A protein surface rich in leucine, methionine and other nonpolar residues offers a binder few charges to pair with, so recognition must rest largely on shape, and any polar group buried along the way must be compensated for the water it loses. Such a surface, spread over helices and neighbouring loops, was the site addressed on a GDSL esterase/lipase from Gossypium.

Target sequence: MSIYPLGCSPMLNAMRKDGCIEVMNQAAILFNDGLKSIIDAAKFDMPTSSLVLVNSYNIVTDIIQNPSYKGFKDANNPCCEVVPLTQLAGNGVSCKKGGRICTDRSAHVFFDGLHPTEKVNVEIATKAFSSDLKTEVYPINVNQLAQL

The starting design was an 85-residue minibinder of three helices: DKELKKLDAAFDELEKEIDENENISDFDKRMFRRLKKVYREHLKDVVELVKSAKSKSEFVKALMKIMARMETELYKVIEEEVKKQ

The two are predicted to dock like this:
Amino acid sequence: MSIYPLGCSPMLNAMRKDGCIEVMNQAAILFNDGLKSIIDAAKFDMPTSSLVLVNSYNIVTDIIQNPSYKGFKDANNPCCEVVPLTQLAGNGVSCKKGGRICTDRSAHVFFDGLHPTEKVNVEIATKAFSSDLKTEVYPINVNQLAQL
Amino acid sequence: DKELKKLDAAFDELEKEIDENENISDFDKRMFRRLKKVYREHLKDVVELVKSAKSKSEFVKALMKIMARMETELYKVIEEEVKKQ
């Protein structure tokens, strides 16, 4: 599973107000490309191996760009209240102890300042299982792999 | 090892472009440099795993451990840099 776009997390988005930190996303893309290349070389050297690579970066990016298509209403704000950076112990990531939690976790892409919600994780797993797009799972999906 | 050299060159070129761009903050430049370091170290571990693994099961299991360790280090770097702000 590849690395999702960390630069779009609520903690970092709050620092930029309305944008993703592009340099962090660019680094993730290079890592994901490098990982794919190493795995492809390994498949050539291991004649009985069957591996699929789930591109969570593309899956999560699509969700953030088009949240209503997947039933999300908030791609920018965490579901839980996070400890603000202005507090001595706060880091903008952790849920505030005793804080308010949103009413519908499935409508949010992020649960806290960095972590995707369970709905996003289910969406990644769904795409890994049944997507026909090589940009989401490569070279075949998990369902196709299981039928071989 | 050829895969690592290509990746190192791509990371170094992007870092150079980022450093030359005056519209990119010092925070962003430092963040990229630290992320590059973490990614390079773990890609090296993956290459060594490819060389040493003898079965699909051993490879997948060890790869998942490498990825989990890398994610932990990435979150730590992000948290530390945000706290400096």

All structures and binding effects described here came from prediction, and none was measured. At each step, a script introduced substitutions into the parent sequence, the best design up to that point.

The first step combined D28E and V50S in helix 2. Asp28 had formed a salt bridge with target Arg16 and touched Val23, while Val50 lay against target Ala42. Their predicted effect was to strengthen binding, and both were retained. Glu28 kept Val23 without the salt bridge, Ser50 only grazed the target, and binder Phe59 gained target Ile39 and Phe44. Better seating of helix 3 may have outweighed the lost polar contacts.

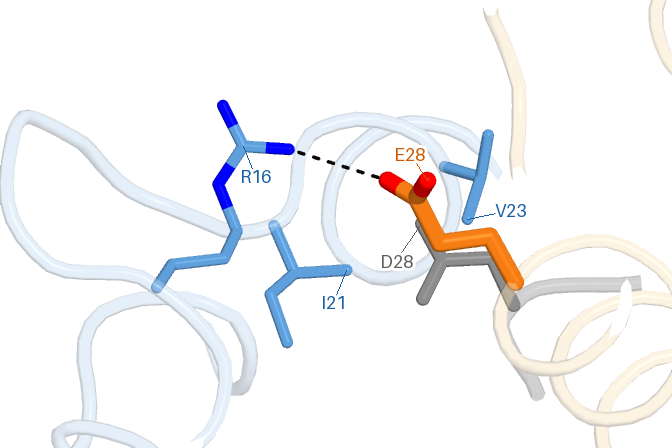
D28E near target Arg16, Ile21 and Val23, with the old side chain gray, the new one orange and target residues blue. Dashes in these pictures mark polar contacts in a single prediction; the description keeps to bonds found in a majority of the models.

Next came A10G, F27L and E28M, at residues that had respectively brushed target Leu30 and contacted Met15 and Val23. Computationally, this binder compared very unfavorably with the parent sequence. No reliable binding arrangement emerged, leaving the cause unresolved, although glycine may have destabilized helix 1.

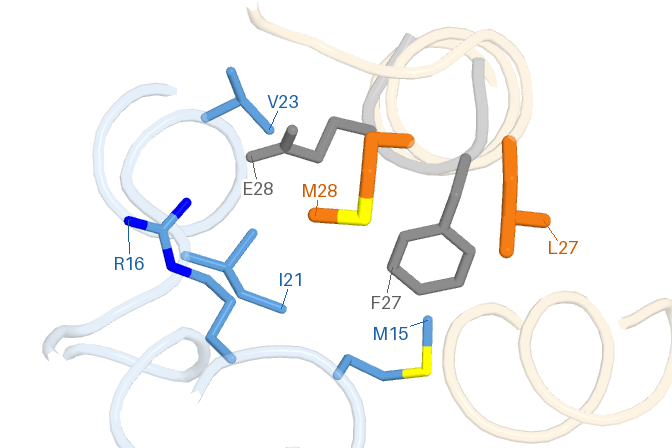
E28M and F27L, overlaid on the earlier design's pose, with target Met15, Arg16, Ile21 and Val23.

L7K and K56L altered a leucine resting on target Gly34 and a lysine resting on target Phe44. Engineered into the parent sequence, they loosened predicted binding. Lys7 added target Asp33, though without a salt bridge, and Leu56 shifted to target Ser50 and Leu51. Binder Leu43 lost target Ile38, so disturbed central packing was one possible cause.

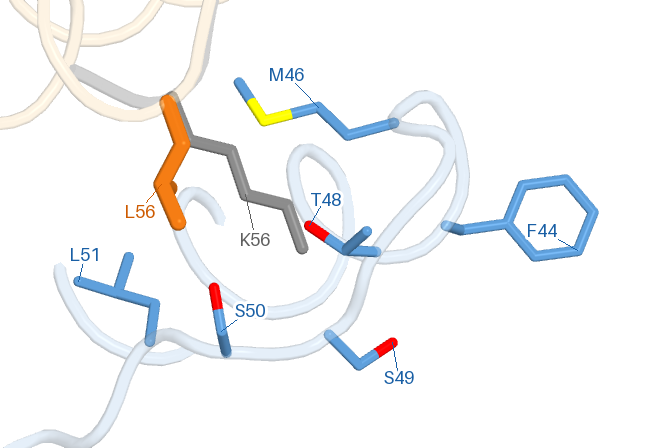
K56L with target Phe44, Met46, Ser50 and Leu51.

M70F replaced a helix 3 methionine that lay against target Ile3 and Phe31. Taken on its own, it appeared to disfavor binding in the model. Phe70 kept both partners, but binder Leu43, Phe59 and Met67 each lost contact with part of the site, despite gains elsewhere. The rigid ring probably fitted less readily than the flexible methionine.

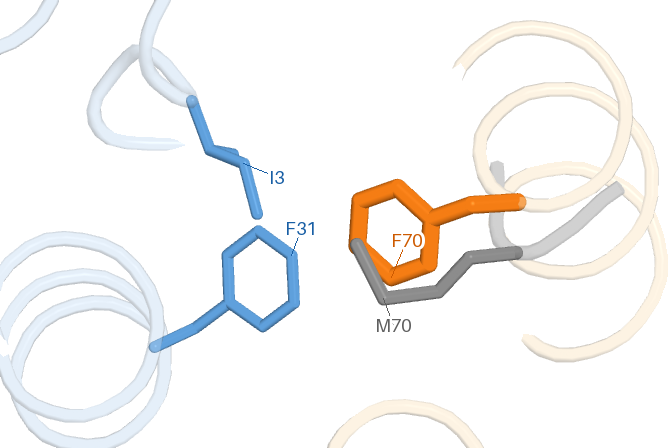
M70F with target Ile3 and Phe31.

Y39D and L43I changed the middle of helix 2, where Tyr39 covered target Ala27, Ala28 and Phe31, and Leu43 met target Phe31, Gly34 and Ile38. Under this pair, predicted affinity went down. Ile43 preserved the leucine's contacts, whereas Asp39 reached only Phe31. A short, charged side chain on this nonpolar patch was the likelier liability.

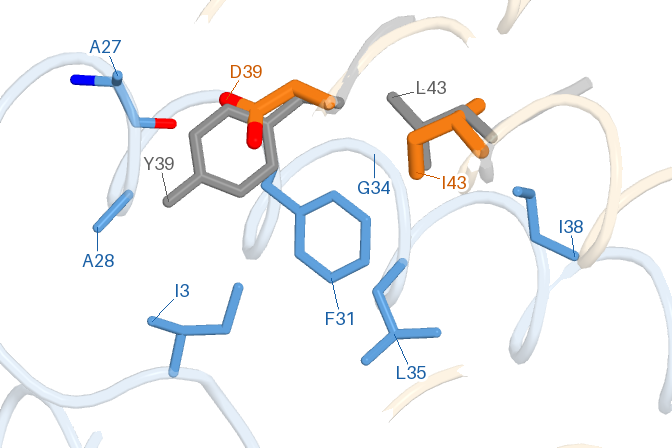
L43I and Y39D with target Ala27, Ala28, Phe31, Gly34 and Ile38.

The following step paired E28Q with K56F, at residues touching target Val23 and Phe44, respectively. In their presence, modelled binding appeared greatly diminished. The complex could not be placed with confidence, so contacts offered no explanation. Both variants that removed the negative charge at binder position 28 had now behaved this way, but each carried other changes.

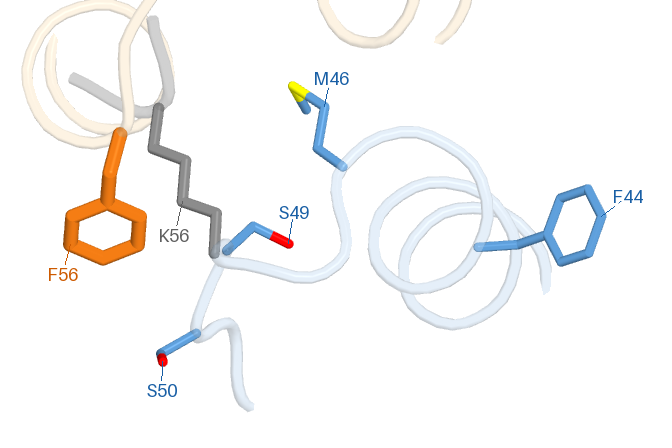
K56F with target Phe44, Met46, Ser49 and Ser50.

Y39F, K56P and E79Q were introduced together. Tyr39 had covered target Ala27, Ala28 and Phe31, Lys56 had touched target Phe44, and Glu79 target Leu85. The three were predicted to strengthen binding and passed into the parent sequence. Phe39 kept the tyrosine's partners and added target Ile3, Pro56 met target Met46, Ser49 and Leu51, and Gln79 stayed on Leu85. Shedding a hydroxyl and two charges plausibly made burial cheaper, and proline is well tolerated at the start of a helix, but the contributions could not be separated.

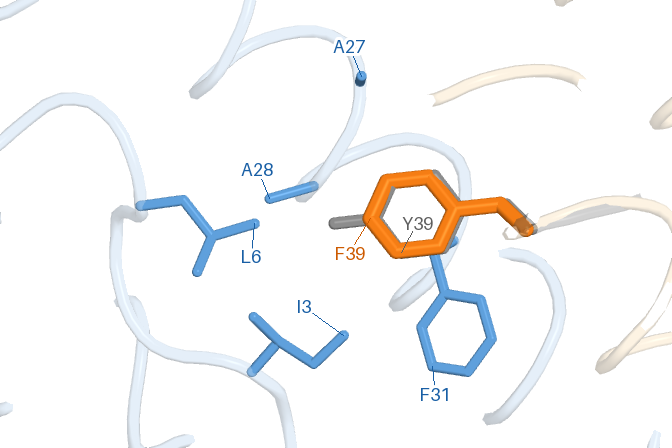
Y39F with target Ile3, Leu6, Ala27, Ala28 and Phe31.

Y75V removed a helix 3 tyrosine that contacted target Met11 and Val93 and hydrogen-bonded to the backbone of Asn91. Computationally, the binder carrying it bound far more favorably than the parent sequence, which it replaced. Val75 itself only skimmed target Met11, Val93 and Leu114. However, binder Glu71 now hydrogen-bonded to target His115, and Gln79 took over the bond to the Asn91 backbone. The bulky ring had probably held its neighbours away from these loops.

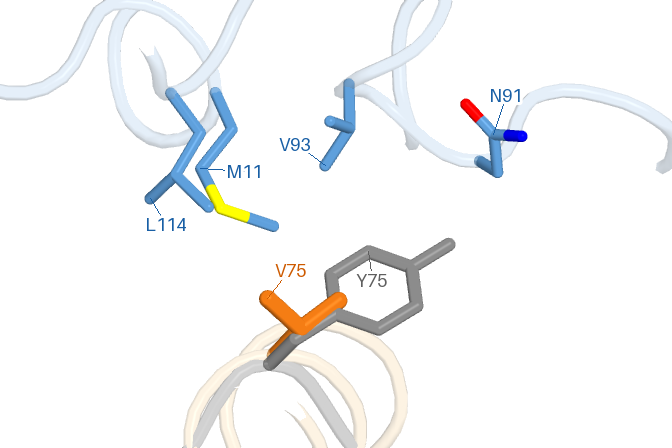
Y75V with target Met11, Asn91, Val93 and Leu114.

F39L and F59H exchanged two phenylalanines, the first lying on target Ile3, Ala27, Ala28 and Phe31, the second on target Ile39, Phe44 and Leu51. Built into the parent sequence, they sharply loosened predicted binding. Leu39 retained only Ala27 and Phe31, and His59 made no lasting contact. Leucine presumably covered too little surface, while the polar imidazole poorly suited its oily surroundings.

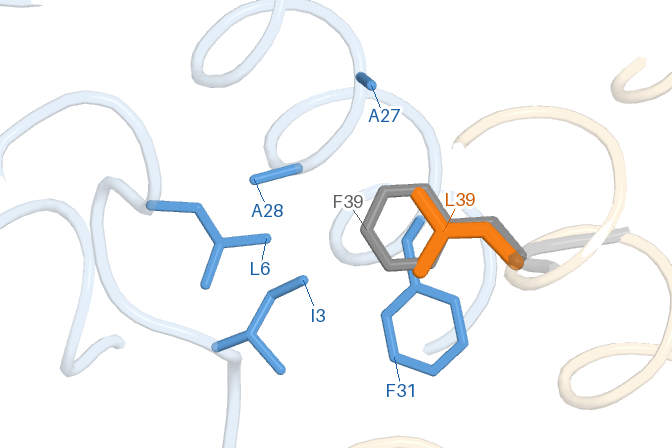
F39L with target Ile3, Leu6, Ala27, Ala28 and Phe31.

Another step joined L35M, S50I and V60I. Leu35 had rested on target Met24 and Ala27, while Ser50 grazed target Ile38 and Ala42, and Val60 grazed target Leu51. Taken together, they appeared strongly to disfavor binding in the model. Met35 kept the same partners and both isoleucines made firmer contact, yet binder Val46 lost target Ile38 and Pro56 lost target Phe44 and Leu51. The added bulk may have propped this end of the interface open.

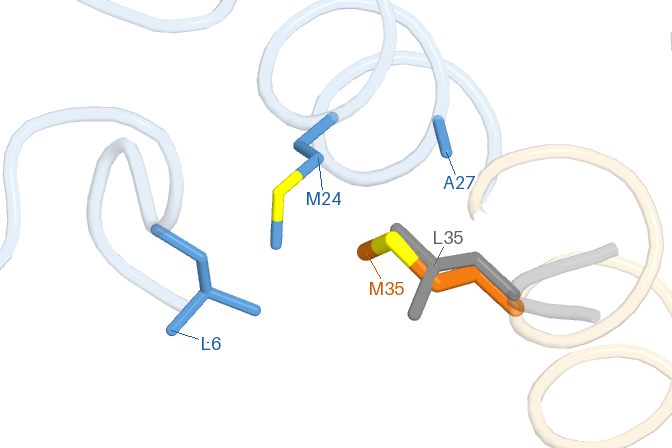
L35M with target Leu6, Met24 and Ala27.

L14N replaced a helix 1 leucine lying against target Gln26 and Leu30. Under this substitution, computed affinity went down. Asn14 touched both residues and even hydrogen-bonded to Gln26. That bond apparently did not repay the loss of nonpolar surface against Leu30, or asparagine's weaker tendency to form helix.

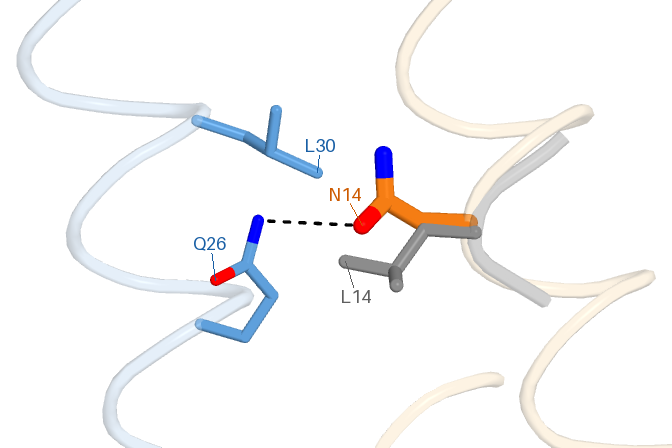
L14N with target Gln26 and Leu30.

V46Y and Q79S altered a valine on target Ile38 and the glutamine that touched target Leu85 and bonded to the Asn91 backbone. In their presence, predicted binding was much diminished. Tyr46 spread onto target Phe31 and Leu35, but binder Leu63 and Met67 lost their hold on that same pair, which suggested crowding. Ser79 still touched Asn91 but lost both the hydrogen bond and Leu85.

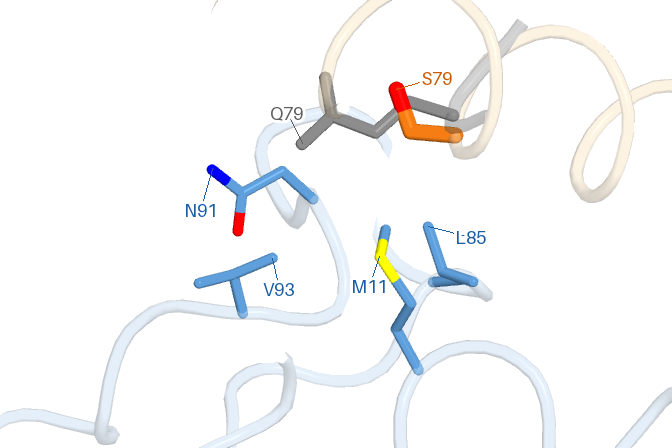
Q79S with target Met11, Leu85, Asn91 and Val93.

V46I and V75E changed the same valine on target Ile38, along with the one skimming target Met11, Val93 and Leu114. Their predicted effect was to weaken binding considerably. Ile46 added target Phe31 and Leu35, Glu75 pressed on Val93 and Leu114, and binder Glu71 lost target Leu114 and His115. A carboxylate among nonpolar residues, one helical turn from Glu71, was a plausible cause, though the larger residue at position 46 may have contributed.

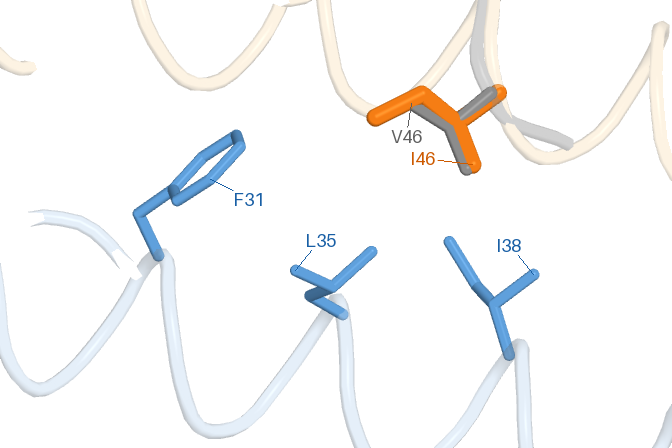
V46I with target Phe31, Leu35 and Ile38.

E3I replaced a glutamate near the binder's amino terminus that touched target Ser37. Computationally, the variant bound comparably to the parent sequence, and it was not retained. Ile3 additionally reached target Ile38, but extra contact at this edge seemed to count for little.

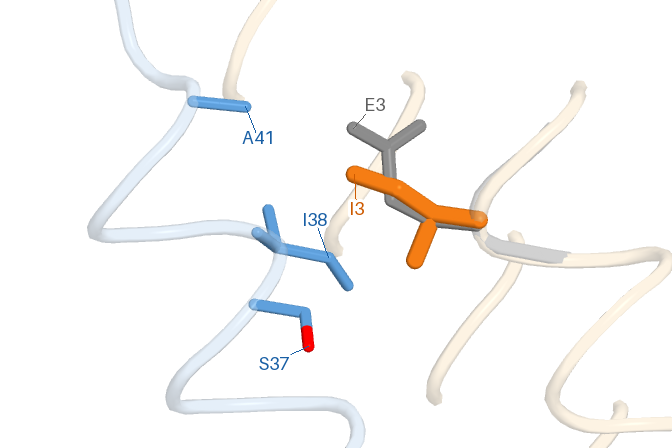
E3I with target Ser37, Ile38 and Ala41.

K54W, M70L and K83E followed. Lys54 had no stable target partner, Met70 rested on target Phe31, and Lys83 hydrogen-bonded to the backbone of target Gln87, Leu88 and Gly90. Engineered into the parent sequence, they greatly loosened predicted binding. Trp54 merely brushed target Phe44, Leu70 kept Phe31, and Glu83 disengaged. Lysine can donate hydrogen bonds to backbone carbonyls and glutamate cannot, making K83E the most likely, though unproven, cause.

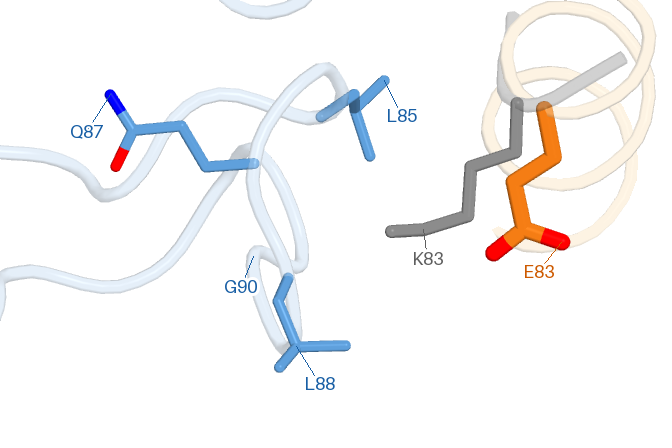
K83E with target Leu85, Gln87, Leu88 and Gly90.

L7T and L63Y replaced leucines lying on target Gly34 and Leu35, respectively. Taken together, they appeared to favor binding in the model, and both were kept. Tyr63 retained Leu35 and hydrogen-bonded to the backbone of target Met1. Thr7 stayed on Gly34, while binder Ala10 and Phe11 gained target Leu30 and Ala27, respectively. The smaller threonine may have let helix 1 settle closer, although either substitution could have supplied the benefit.

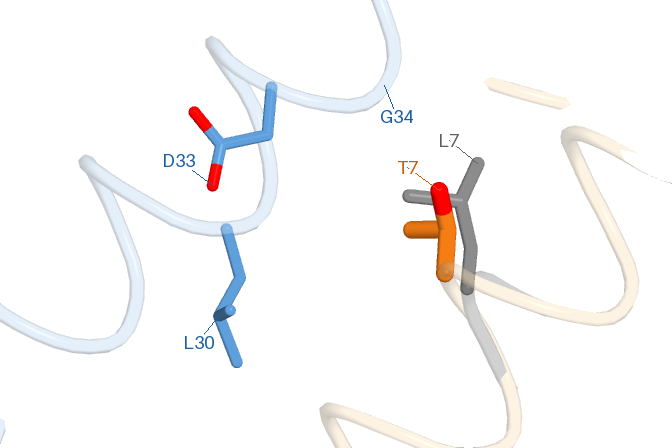
L7T with target Leu30, Asp33 and Gly34.

The best design overall thus carried L7T, D28E, Y39F, V50S, K56P, L63Y, Y75V and E79Q. It had a confidently modelled interface and was predicted to bind far better than the starting design.

Final sequence: DKELKKTDAAFDELEKEIDENENISDFEKRMFRRLKKVFREHLKDVVELSKSAKSPSEFVKAYMKIMARMETELVKVIQEEVKKQ

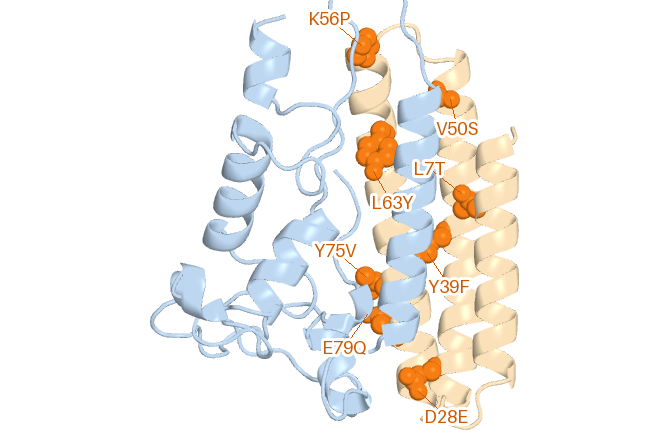
The final complex, with the target pale blue, the binder pale orange and the side chains that differ from the start shown as orange spheres.

Overall, the predictions favored closely fitted nonpolar cover of the target helix running from Val23 to Ile38, supplied by binder Leu14, Leu35, Phe39, Leu43, Val46 and Met70. Binder Phe59 extended this cover to target Phe44 and Leu51, and Ile78 to target Leu6, Met11, Leu12 and Met24. The favored polar groups were those able to reach target backbone or His115, namely binder Tyr63, Glu71, Gln79 and Lys83. Acidic Glu28, compact Thr7 and Ser50, and helix-starting Pro56 also belonged to favored combinations.

The clearest lessons came from single substitutions, where the predictions preferred leucine to asparagine at binder position 14, methionine to phenylalanine at 70 and, strongly, valine to tyrosine at 75. Less certainly, they argued against charge at 39 or 75, a polar ring at 59, added bulk at 46 or 50, and charge reversal at 83. In these models, the target favored side chains that left room for their neighbours to reach it over those that simply added contacts of their own.